# Mutating a minibinder against a Thermococcus DUF835 protein

The target is a DUF835 domain-containing protein from Thermococcus.

Target sequence: MAIKTIASLLIQVRTESSHSIYLQEPGYFNIVSSREAVRERNVLLVTRPGKEAPFGWKALFVSTLPGFLDPRELPKLLHTLIDELRKNPGTAVVIECPEYLALHNGFRGFFKFLNALRDHAMLMESRIYLITEPSVWNEREFAFLRRMED

Starting binder sequence: SRLVTEAMLERAKERLEYVKEAVEELREEYGDEDDEGEDSAQALLDEFEGGDVNFGEQRIELLEARLAAQAAAQ

In silico complex, binder last:
């Protein structure tokens, strides 16, 4: 059956063009199951306190406890990340606690944050990695997250 | 350089087409859901379209203007 819409053809061409243009390279937004899948020279890790960042990675810890970045203040987190990307172009952002951020902001608030972050990272030639698994999200939530992948 | 700007423009166009396609597919799958609130399908579609689509269009305009300026300087 060869029923192809223009949409399907664009996805097929994009996949083949991405294979040609972005061959063997991650896109600007990537969903992975663990930090071990991240193959980046410079990383800014967003995670929970008590987790050790790999050597060479910079970590930002989010918590409602004093002294940490507040997970409820996503605009502040966004500006912090963007400022870091401007200082260090090409740095990848690895978000290891997406469920925690969504818990404190609702899924829409978290989704808005991710879209804004990806737009800015794309301008700065930086990549975003979201460490999560499908079972964490309801079906609709994950469908929207997956469509951010490129 | 002009070649670099052309490559950036092609990637931006491809990205914009992908995002528009993603919005359309999500609208087909979830657009009929009768729900309300911050996490409704319509609110999520609005965030997707208002962010990525509008930003992508503005980026393409910027890159096209840059390319035109580079061509005029030659």
């Amino acid at each position: 059956m060869a029923i192809k819409t223009i949409a399907s053809l664009l996805i097929q061409v994009r996949t083949e063009s991405s294979h040609s243009i972005y061959l063997q390279e991650p896109g600007y937004f990537n969903i992975v199951s663990s930090r071990e899948a991240v193959r980046e020279r410079n990383v800014l890790l967003v995670t929970r306190p008590g987790k050790e960042a790999p050597f060479g990675w910079k970590a930002l810890f989010v918590s409602t406890l004093p002294g940490f970045l507040d997970p409820r203040e996503l605009p502040k987190l966004l500006h912090t990340l963007i400022d870091e990307l401007r200082k260090n172009p090409g740095t990848a952002v690895v978000i290891e606690c997406p469920e925690y951020l969504a818990l404190h902001n609702g899924f829409r608030g978290f989704f808005k944050f991710l879209n804004a972050l990806r737009d800015h990272a794309m301008l700065m030639e930086s990549r975003i990695y979201l460490i999560t698994e499908p079972s964490v999200w309801n079906e609709r939530e994950f469908a929207f997250l997956r469509r951010m992948e490129d | 350089s002009r070649l670099v700007t052309e490559a950036m423009l092609e990637r931006a166009k491809e990205r914009l087409e992908y995002v528009k396609e993603a919005v359309e597919e999500l609208r087909e799958e979830y657009g009929d859901e009768d729900d309300e609130g911050e996490d409704s399908a319509q609110a999520l579609l609005d965030e997707f379209e208002g962010g990525d689509v509008n930003f992508g269009e503005q980026r393409i305009e910027l890159l096209e203007a840059r390319l035109a300026a580079q061509a005029a300087a030659q």

Nothing here was measured: every structure and every effect on binding is a computed prediction.

## 1. Asp39 to Glu, Phe55 to Trp

Changing binder Asp39 to Glu and Phe55 to Trp is predicted to weaken binding. In the starting design, Asp39 sits in a loop, touching target Phe107 and hydrogen-bonding to the backbone of Arg108. Phe55, on the second helix, rests against target Asp119, Met122 and Leu123. Both replacements are larger and may fit poorly, but the mutant cannot be placed reliably on the target, so its contacts are unknown.

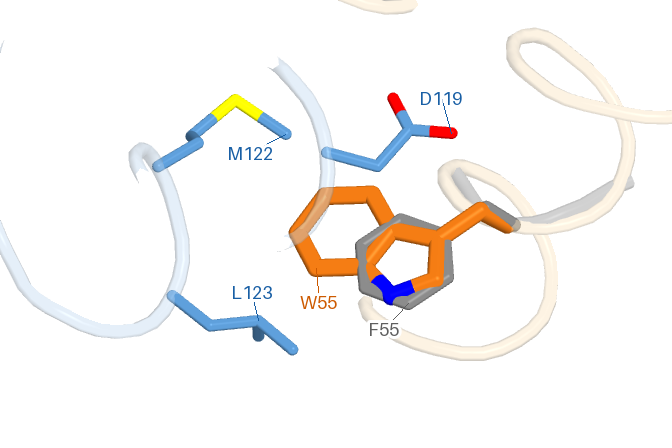
Phe55 to Trp, overlaid on the earlier pose, with the old side chain gray, the new one orange and target Asp119, Met122 and Leu123 blue. The close-ups each come from a single predicted structure, whose polar contacts are dashed; the description keeps to bonds found in a majority of the models.

## 2. Arg11 to Met, Ala41 to Trp

Binder Arg11 to Met with Ala41 to Trp is predicted to be harmful. Arg11, on the first helix, forms a salt bridge with target Glu125, which methionine cannot do. Ala41, on the second, lies against target Arg140, where tryptophan may lack room. The mutant's position is too uncertain to check either explanation.

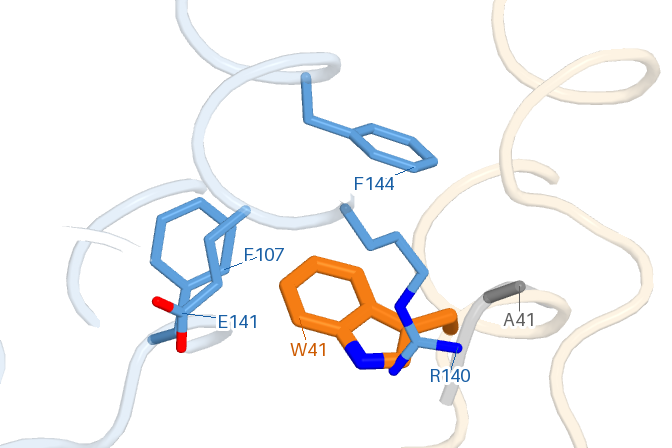
Ala41 to Trp, overlaid on the earlier pose beside target Phe107, Arg140 and Phe144.

## 3. Arg15 to Trp, Glu47 to Gln

Weaker binding is predicted when binder Arg15 becomes Trp and Glu47 becomes Gln. Arg15 lies near the like charge of target Arg118, but also touches Met122 and pairs with Asp150. Glu47 pairs with target Arg108 and leans on Phe111 and Lys112. No dependable complex emerges, so lost charge pairing and added bulk are only possible causes.

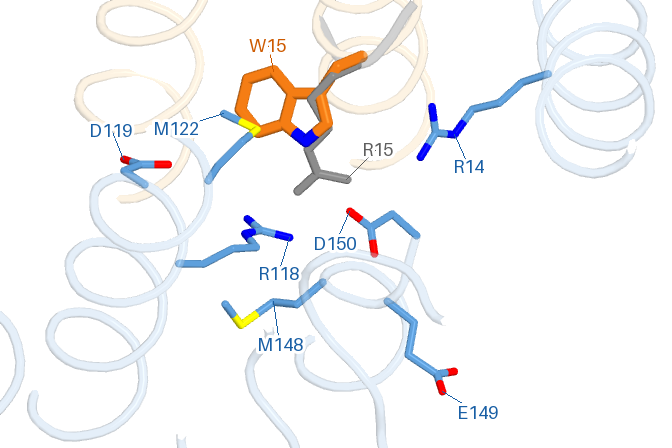
Arg15 to Trp, overlaid on the earlier pose near target Arg118, Met122 and Asp150.

## 4. Arg15 to Lys, Tyr30 to Phe, Arg59 to Met

Together, binder Arg15 to Lys, Tyr30 to Phe and Arg59 to Met are predicted to be harmless, with no real gain. Lys15 stays near target Arg118 and Met122 but loses the salt bridge to Asp150. Phe30 covers target Arg140 and Ala143 as tyrosine does, suggesting that the hydroxyl is dispensable. Met59 gives up arginine's contact with target Leu123. The starting sequence remains the best design so far.

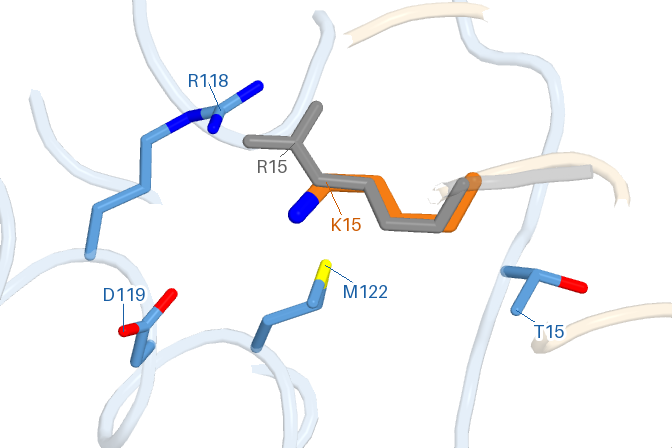
Arg15 to Lys near target Arg118, Asp119 and Met122, with the old binder overlaid on the new pose.

## 5. Ala22 to Leu, Leu45 to Arg

The binder mutant carrying Ala22 to Leu and Leu45 to Arg is predicted to bind more weakly. Ala22 sits against target Arg147, and Leu45 against the ring of target Phe144. Leucine may crowd the first site, while arginine brings a charge to a hydrophobic contact. These are inferences, since the mutant has no trustworthy placement.

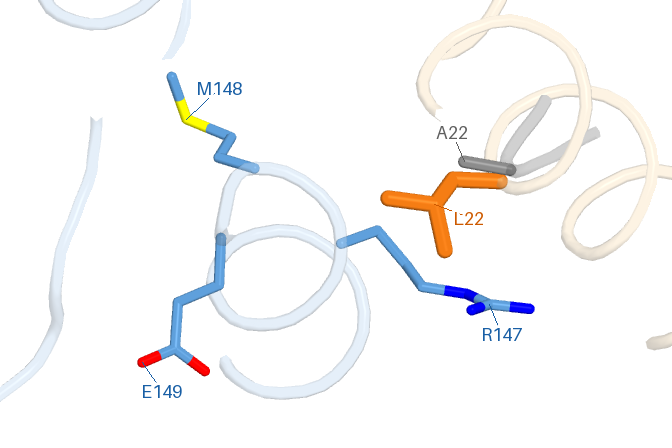
Ala22 to Leu, overlaid on the earlier pose beside target Arg147, Met148 and Glu149.

## 6. Glu21 to Pro, Tyr30 to Glu

Mutating binder Glu21 to Pro and Tyr30 to Glu is predicted to be harmful. Glu21 makes no lasting contact with the target, but proline could disrupt the first helix. Glu30 removes the ring that covers target Arg140 and Ala143. The modelled complex is unreliable, and the two effects cannot be separated.

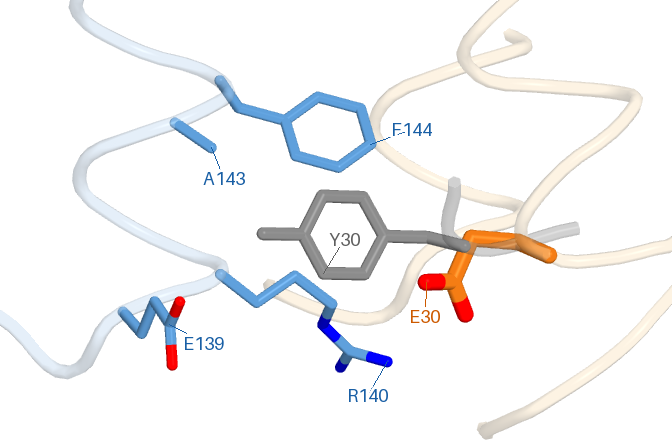
Tyr30 to Glu, overlaid on the earlier pose near target Glu139, Arg140 and Ala143.

## 7. Asp35 to Glu, Asp39 to Lys

In the binder's loop, Asp35 to Glu and Asp39 to Lys are predicted to weaken binding. Asp35 forms a salt bridge with target Arg140. Asp39 hydrogen-bonds to the backbone of target Arg108, and its own backbone bonds to Arg140. Lysine cannot accept a hydrogen bond as aspartate does, which may matter, although how this mutant would sit is unresolved.

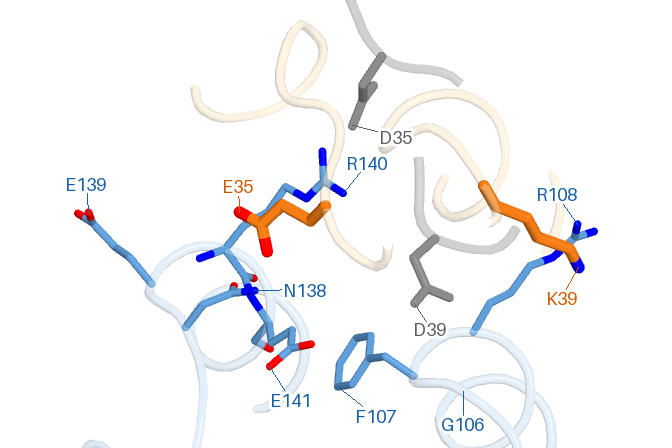
Asp39 to Lys and Asp35 to Glu, overlaid on the earlier pose near target Phe107, Arg108 and Arg140.

## 8. Phe48 to Asp, Phe55 to Leu

A harmful effect is predicted for binder Phe48 to Asp with Phe55 to Leu. Phe48 nestles among target Phe111, Arg147 and Met148, a largely hydrophobic setting that probably suits a ring better than a short acid. Leu55 offers less surface than phenylalanine to target Met122 and Leu123. The mutant finds no convincing position on the target.

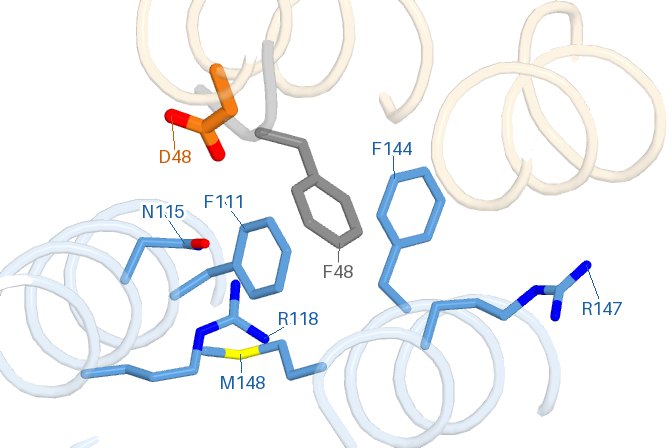
Phe48 to Asp, overlaid on the earlier pose among target Phe111, Phe144, Arg147 and Met148.

## 9. Ala22 to Tyr, Leu26 to Phe, Leu44 to Phe

Binder Ala22 to Tyr, Leu26 to Phe and Leu44 to Phe are jointly predicted to weaken binding. Ala22 touches target Arg147, Leu26 meets target Ala143, Phe144 and Arg147, and Leu44 fits among target Phe107, Arg108, Phe111 and Phe144. Aromatic rings may overfill these already occupied sites, though there is no reliable structure to show it.

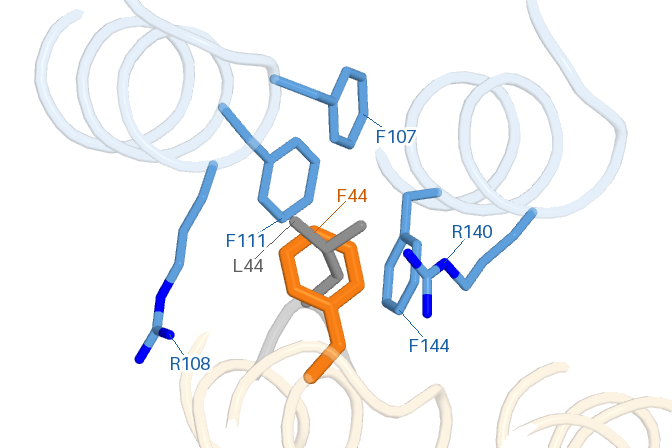
Leu44 to Phe among target Phe107, Arg108, Phe111 and Phe144.

## 10. Tyr30 to Asp, Asp52 to Gln

Changing binder Tyr30 to Asp and Asp52 to Gln is predicted to strengthen binding. Asp30 trades ring packing for a salt bridge with target Arg140. Asp52 pairs with target Arg118 but lies close to the negative Asp119, whereas neutral Gln52 hydrogen-bonds to target Asn115, plausibly relieving that repulsion.

Elsewhere, binder Glu29 gains a salt bridge with target Arg147 and binder Arg15 bonds to the target backbone, while binder Glu33 loses its bridge to Arg140. Neither mutation can be credited alone, and both are carried forward in the best design so far.

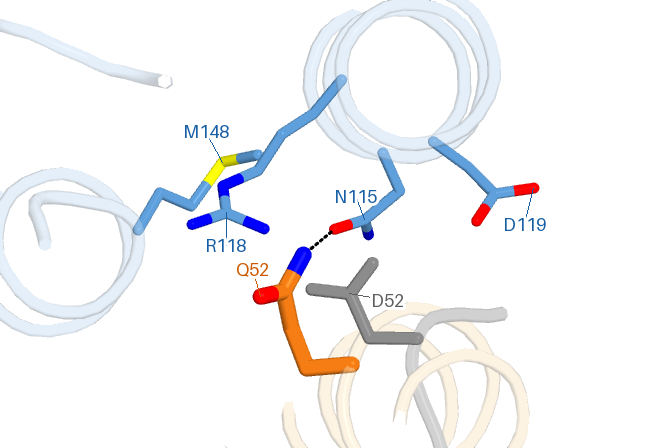
Asp52 to Gln beside target Asn115, Arg118 and Asp119.

## 11. Ala22 to Trp, Glu25 to Tyr

On this new background, binder Ala22 to Trp and Glu25 to Tyr are predicted to be harmful. Both original residues engage target Arg147, the alanine by packing and the glutamate by a salt bridge. The mutations remove that charge pair and may crowd the arginine, but the resulting arrangement is uncertain.

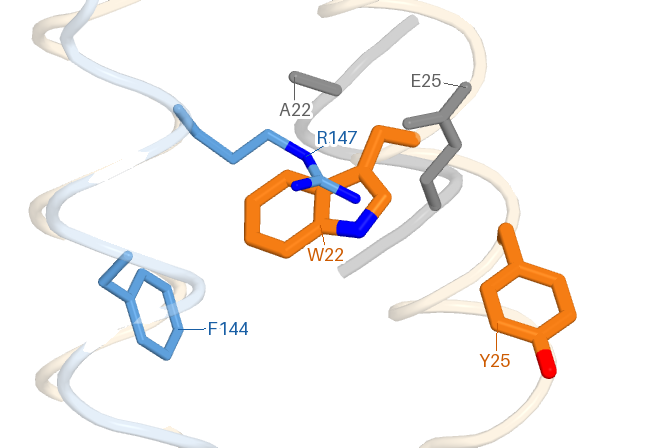
Ala22 to Trp and Glu25 to Tyr near target Phe144 and Arg147.

## 12. Ala22 to Thr, Asp30 to Asn

Binder Ala22 to Thr with Asp30 to Asn is predicted to weaken binding greatly. Threonine puts a branched side chain, less suited to a helix, next to target Arg147. Asparagine lacks the charge that pairs Asp30 with target Arg140. Without a credible complex, the contacts cannot explain why such modest changes cost so much.

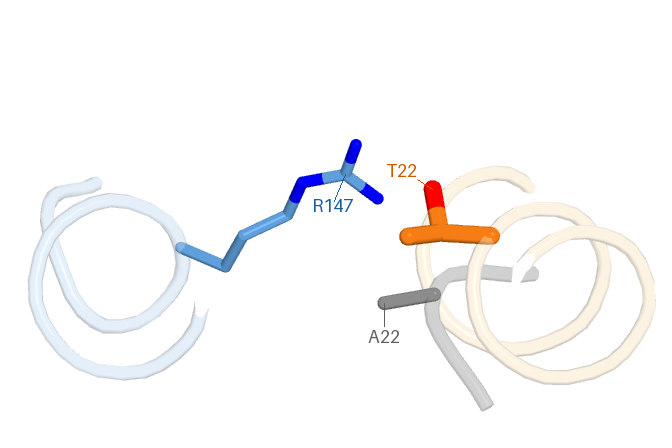
Ala22 to Thr beside target Arg147.

## 13. Asp30 to Tyr, Gln52 to Asn, Gln58 to Met

Binder Asp30 to Tyr, Gln52 to Asn and Gln58 to Met are predicted to strengthen binding greatly. The restored Tyr30 gives up the salt bridge and again covers target Arg140 and Ala143. Asn52 hydrogen-bonds to target Arg118 in place of Asn115, still without bringing a negative charge near Asp119. Met58 makes a hydrophobic contact with target Met122, where glutamine had no stable partner.

Binder Glu33 also regains its bridge to target Arg140, binder Phe55 reaches target Tyr28, and binder Arg15 no longer sits by the like charge of Arg118. The gain belongs to the combination, which becomes the best design so far.

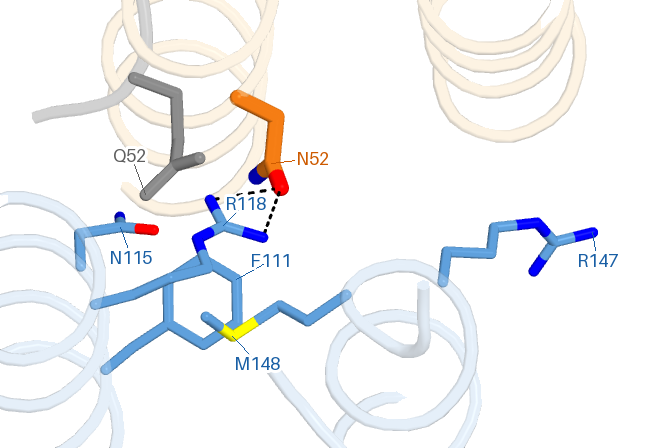
Gln52 to Asn near target Asn115, Arg118 and Met148.

## 14. Arg11 to Glu, Phe55 to Arg, Met58 to Asp

Mutating binder Arg11 to Glu, Phe55 to Arg and Met58 to Asp is predicted to be very harmful. Arg11 has no steady partner by now, and Glu11 only grazes target Tyr28. Arg55 gains a salt bridge with target Asp119 but gives up packing against Tyr28, Arg118 and Met122. Asp58 loses touch with Met122, and binder Asn52 loses its bond to Arg118. A new charge pair apparently cannot make up for this packing.

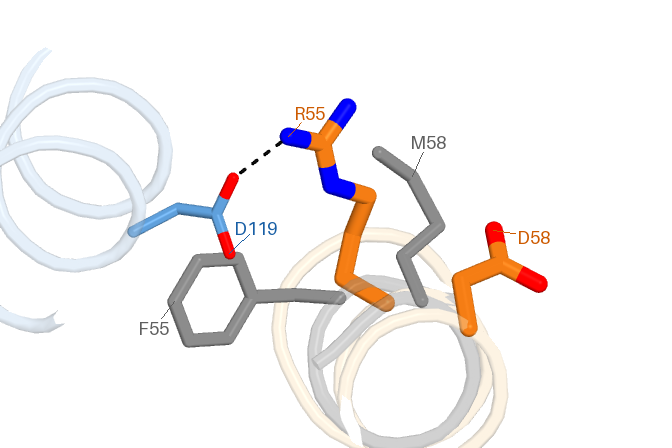
Phe55 to Arg and Met58 to Asp with target Asp119, the old binder overlaid on the new pose.

## 15. Glu38 to Asp, Asp39 to Glu, Leu45 to Ile

The combination of binder Glu38 to Asp, Asp39 to Glu and Leu45 to Ile is predicted to weaken binding. Asp38 replaces a backbone hydrogen bond to target Arg108 with a salt bridge, and Ile45 keeps leucine's contact with target Phe144. Glu39 holds the target backbone at Arg108 but no longer at Phe107. The contacts change little and do not clearly explain the result.

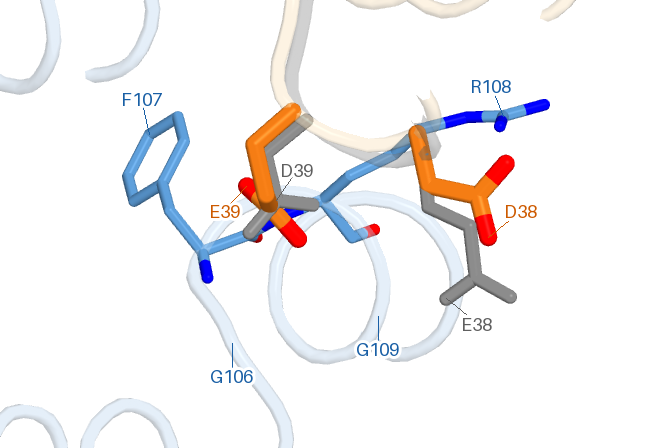
Asp39 to Glu and Glu38 to Asp near target Gly106, Phe107 and Arg108, with the old binder overlaid on the new pose.

## 16. Asp39 to Trp, Arg59 to Val

Much weaker binding is predicted for binder Asp39 to Trp with Arg59 to Val. Asp39 tucks against target Gly106 and bonds to the backbone of Phe107 and Arg108, a role that a bulky ring is unlikely to fill. Arg59 now touches target Tyr28 and Met122 and pairs with Asp150, and valine lacks both its reach and its charge. The mutant's own contacts cannot be established.

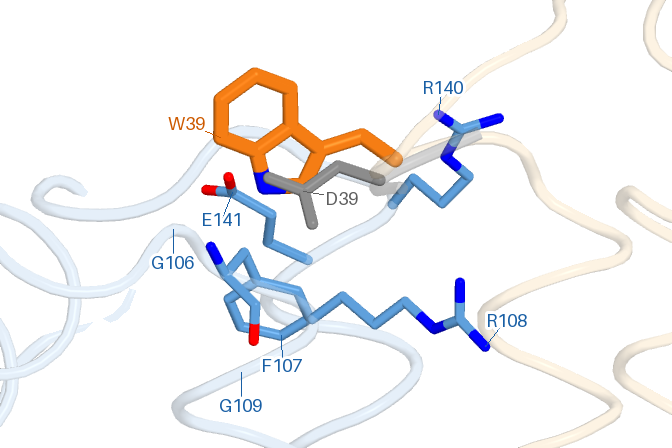
Asp39 to Trp beside target Gly106, Phe107, Arg108 and Arg140.

## 17. Asp39 to Glu, Asn52 to Ile, Glu57 to Leu

Binder Asp39 to Glu, Asn52 to Ile and Glu57 to Leu are predicted to be harmful together. Glu39 preserves aspartate's hydrogen bonds this time, and position 57 has no steady target contact before or after. Ile52 merely brushes target Arg118 and Arg147. Losing asparagine's hydrogen bond to Arg118 is a plausible cause, though this mutant does not isolate it.

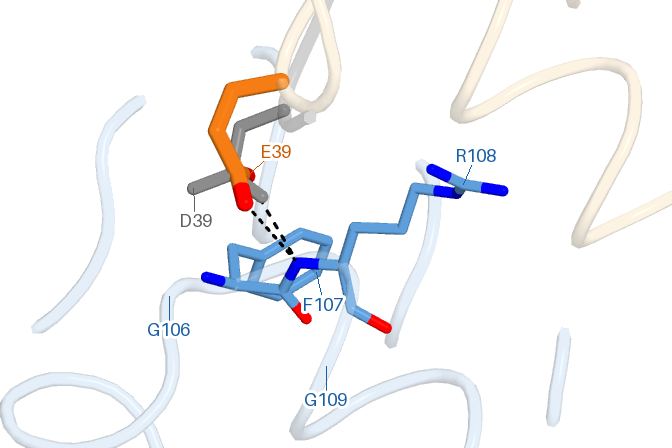
Asp39 to Glu beside target Gly106, Phe107 and Arg108.

## 18. Glu38 to Arg, Phe48 to Met, Arg66 to Pro

Changing binder Glu38 to Arg, Phe48 to Met and Arg66 to Pro is predicted to weaken binding sharply. Arg38 keeps its backbone bond to target Arg108, but binder Glu47 loses its salt bridge to that residue. Met48 still meets target Phe111, Phe144 and Arg147, perhaps less snugly than a ring. Pro66 removes a salt bridge with target Glu125 and may distort the second helix. Any of these could contribute.

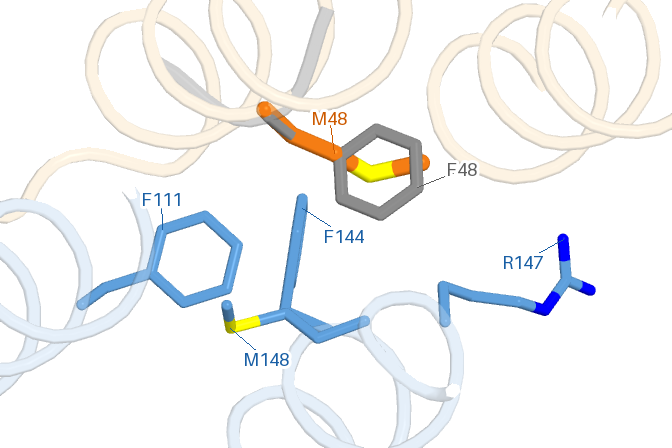
Phe48 to Met among target Phe111, Phe144, Arg147 and Met148.

## 19. Gly51 to Ser, Arg59 to Tyr, Arg66 to Lys

Binder Gly51 to Ser, Arg59 to Tyr and Arg66 to Lys are predicted to be harmful. Ser51 adds hydrogen bonds to target Asn115 and Asp119, where glycine makes hardly any contact. Tyr59 rests on target Met122 and Leu123 but loses the bridge to Asp150, and Lys66 fails to hold target Glu125. Binder Phe55 also slips off target Tyr28 and Arg118. These losses seem to outweigh the new bonds.

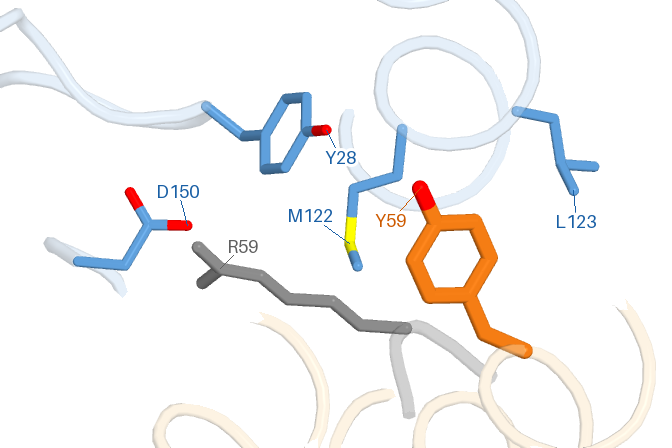
Arg59 to Tyr near target Tyr28, Met122, Leu123 and Asp150.

## The resulting design

The best design overall is mutant 13, which has a confidently modelled interface and is predicted to bind far better than the start. Because Tyr30 is restored, its only net mutations are Asp52 to Asn and Gln58 to Met.

Final binder sequence: SRLVTEAMLERAKERLEYVKEAVEELREEYGDEDDEGEDSAQALLDEFEGGNVNFGEMRIELLEARLAAQAAAQ

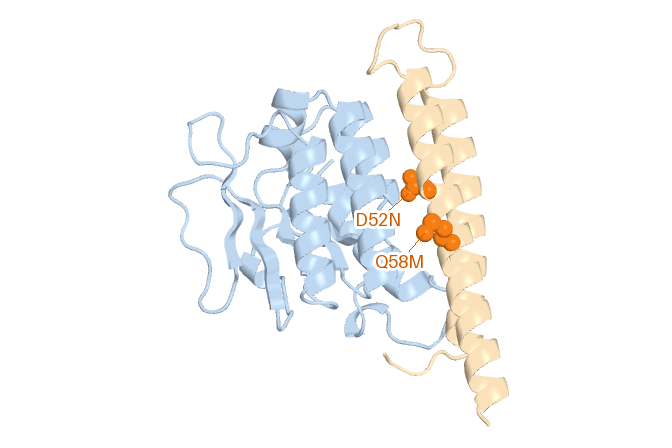
The final complex, with the target pale blue, the binder pale orange and the side chains that differ from the start as orange spheres.

## What this target wants from a binder

Every mutant combines mutations, so preferences at single positions are inferences. The predictions favor a hydrophobic center, with binder Leu26, Leu44, Leu45 and Phe48 covering target Phe107, Phe111 and Phe144, and a small Ala22 beside target Arg147. They also favor nonpolar Phe55 and Met58 against target Met122. At binder position 52, a neutral hydrogen-bonding amide appears to suit the mixed charges of target Arg118 and Asp119.

Around this center, the favored design matches charges. Binder Glu25 and Glu29 face target Arg147, Glu33 and Asp35 face target Arg140, and Glu47 faces target Arg108. Binder Arg15 and Arg59 pair with target Asp150, and Arg66 with target Glu125. The binder's short Asp39 grips the target backbone, while position 30 can meet target Arg140 with either a ring or an aspartate.

The predictions argue against enlarging binder Ala22, replacing Asp39, putting charges on the hydrophobic contacts or introducing proline into the helices. They also disfavor new polar contacts that come at the expense of existing packing around target Tyr28 and Met122.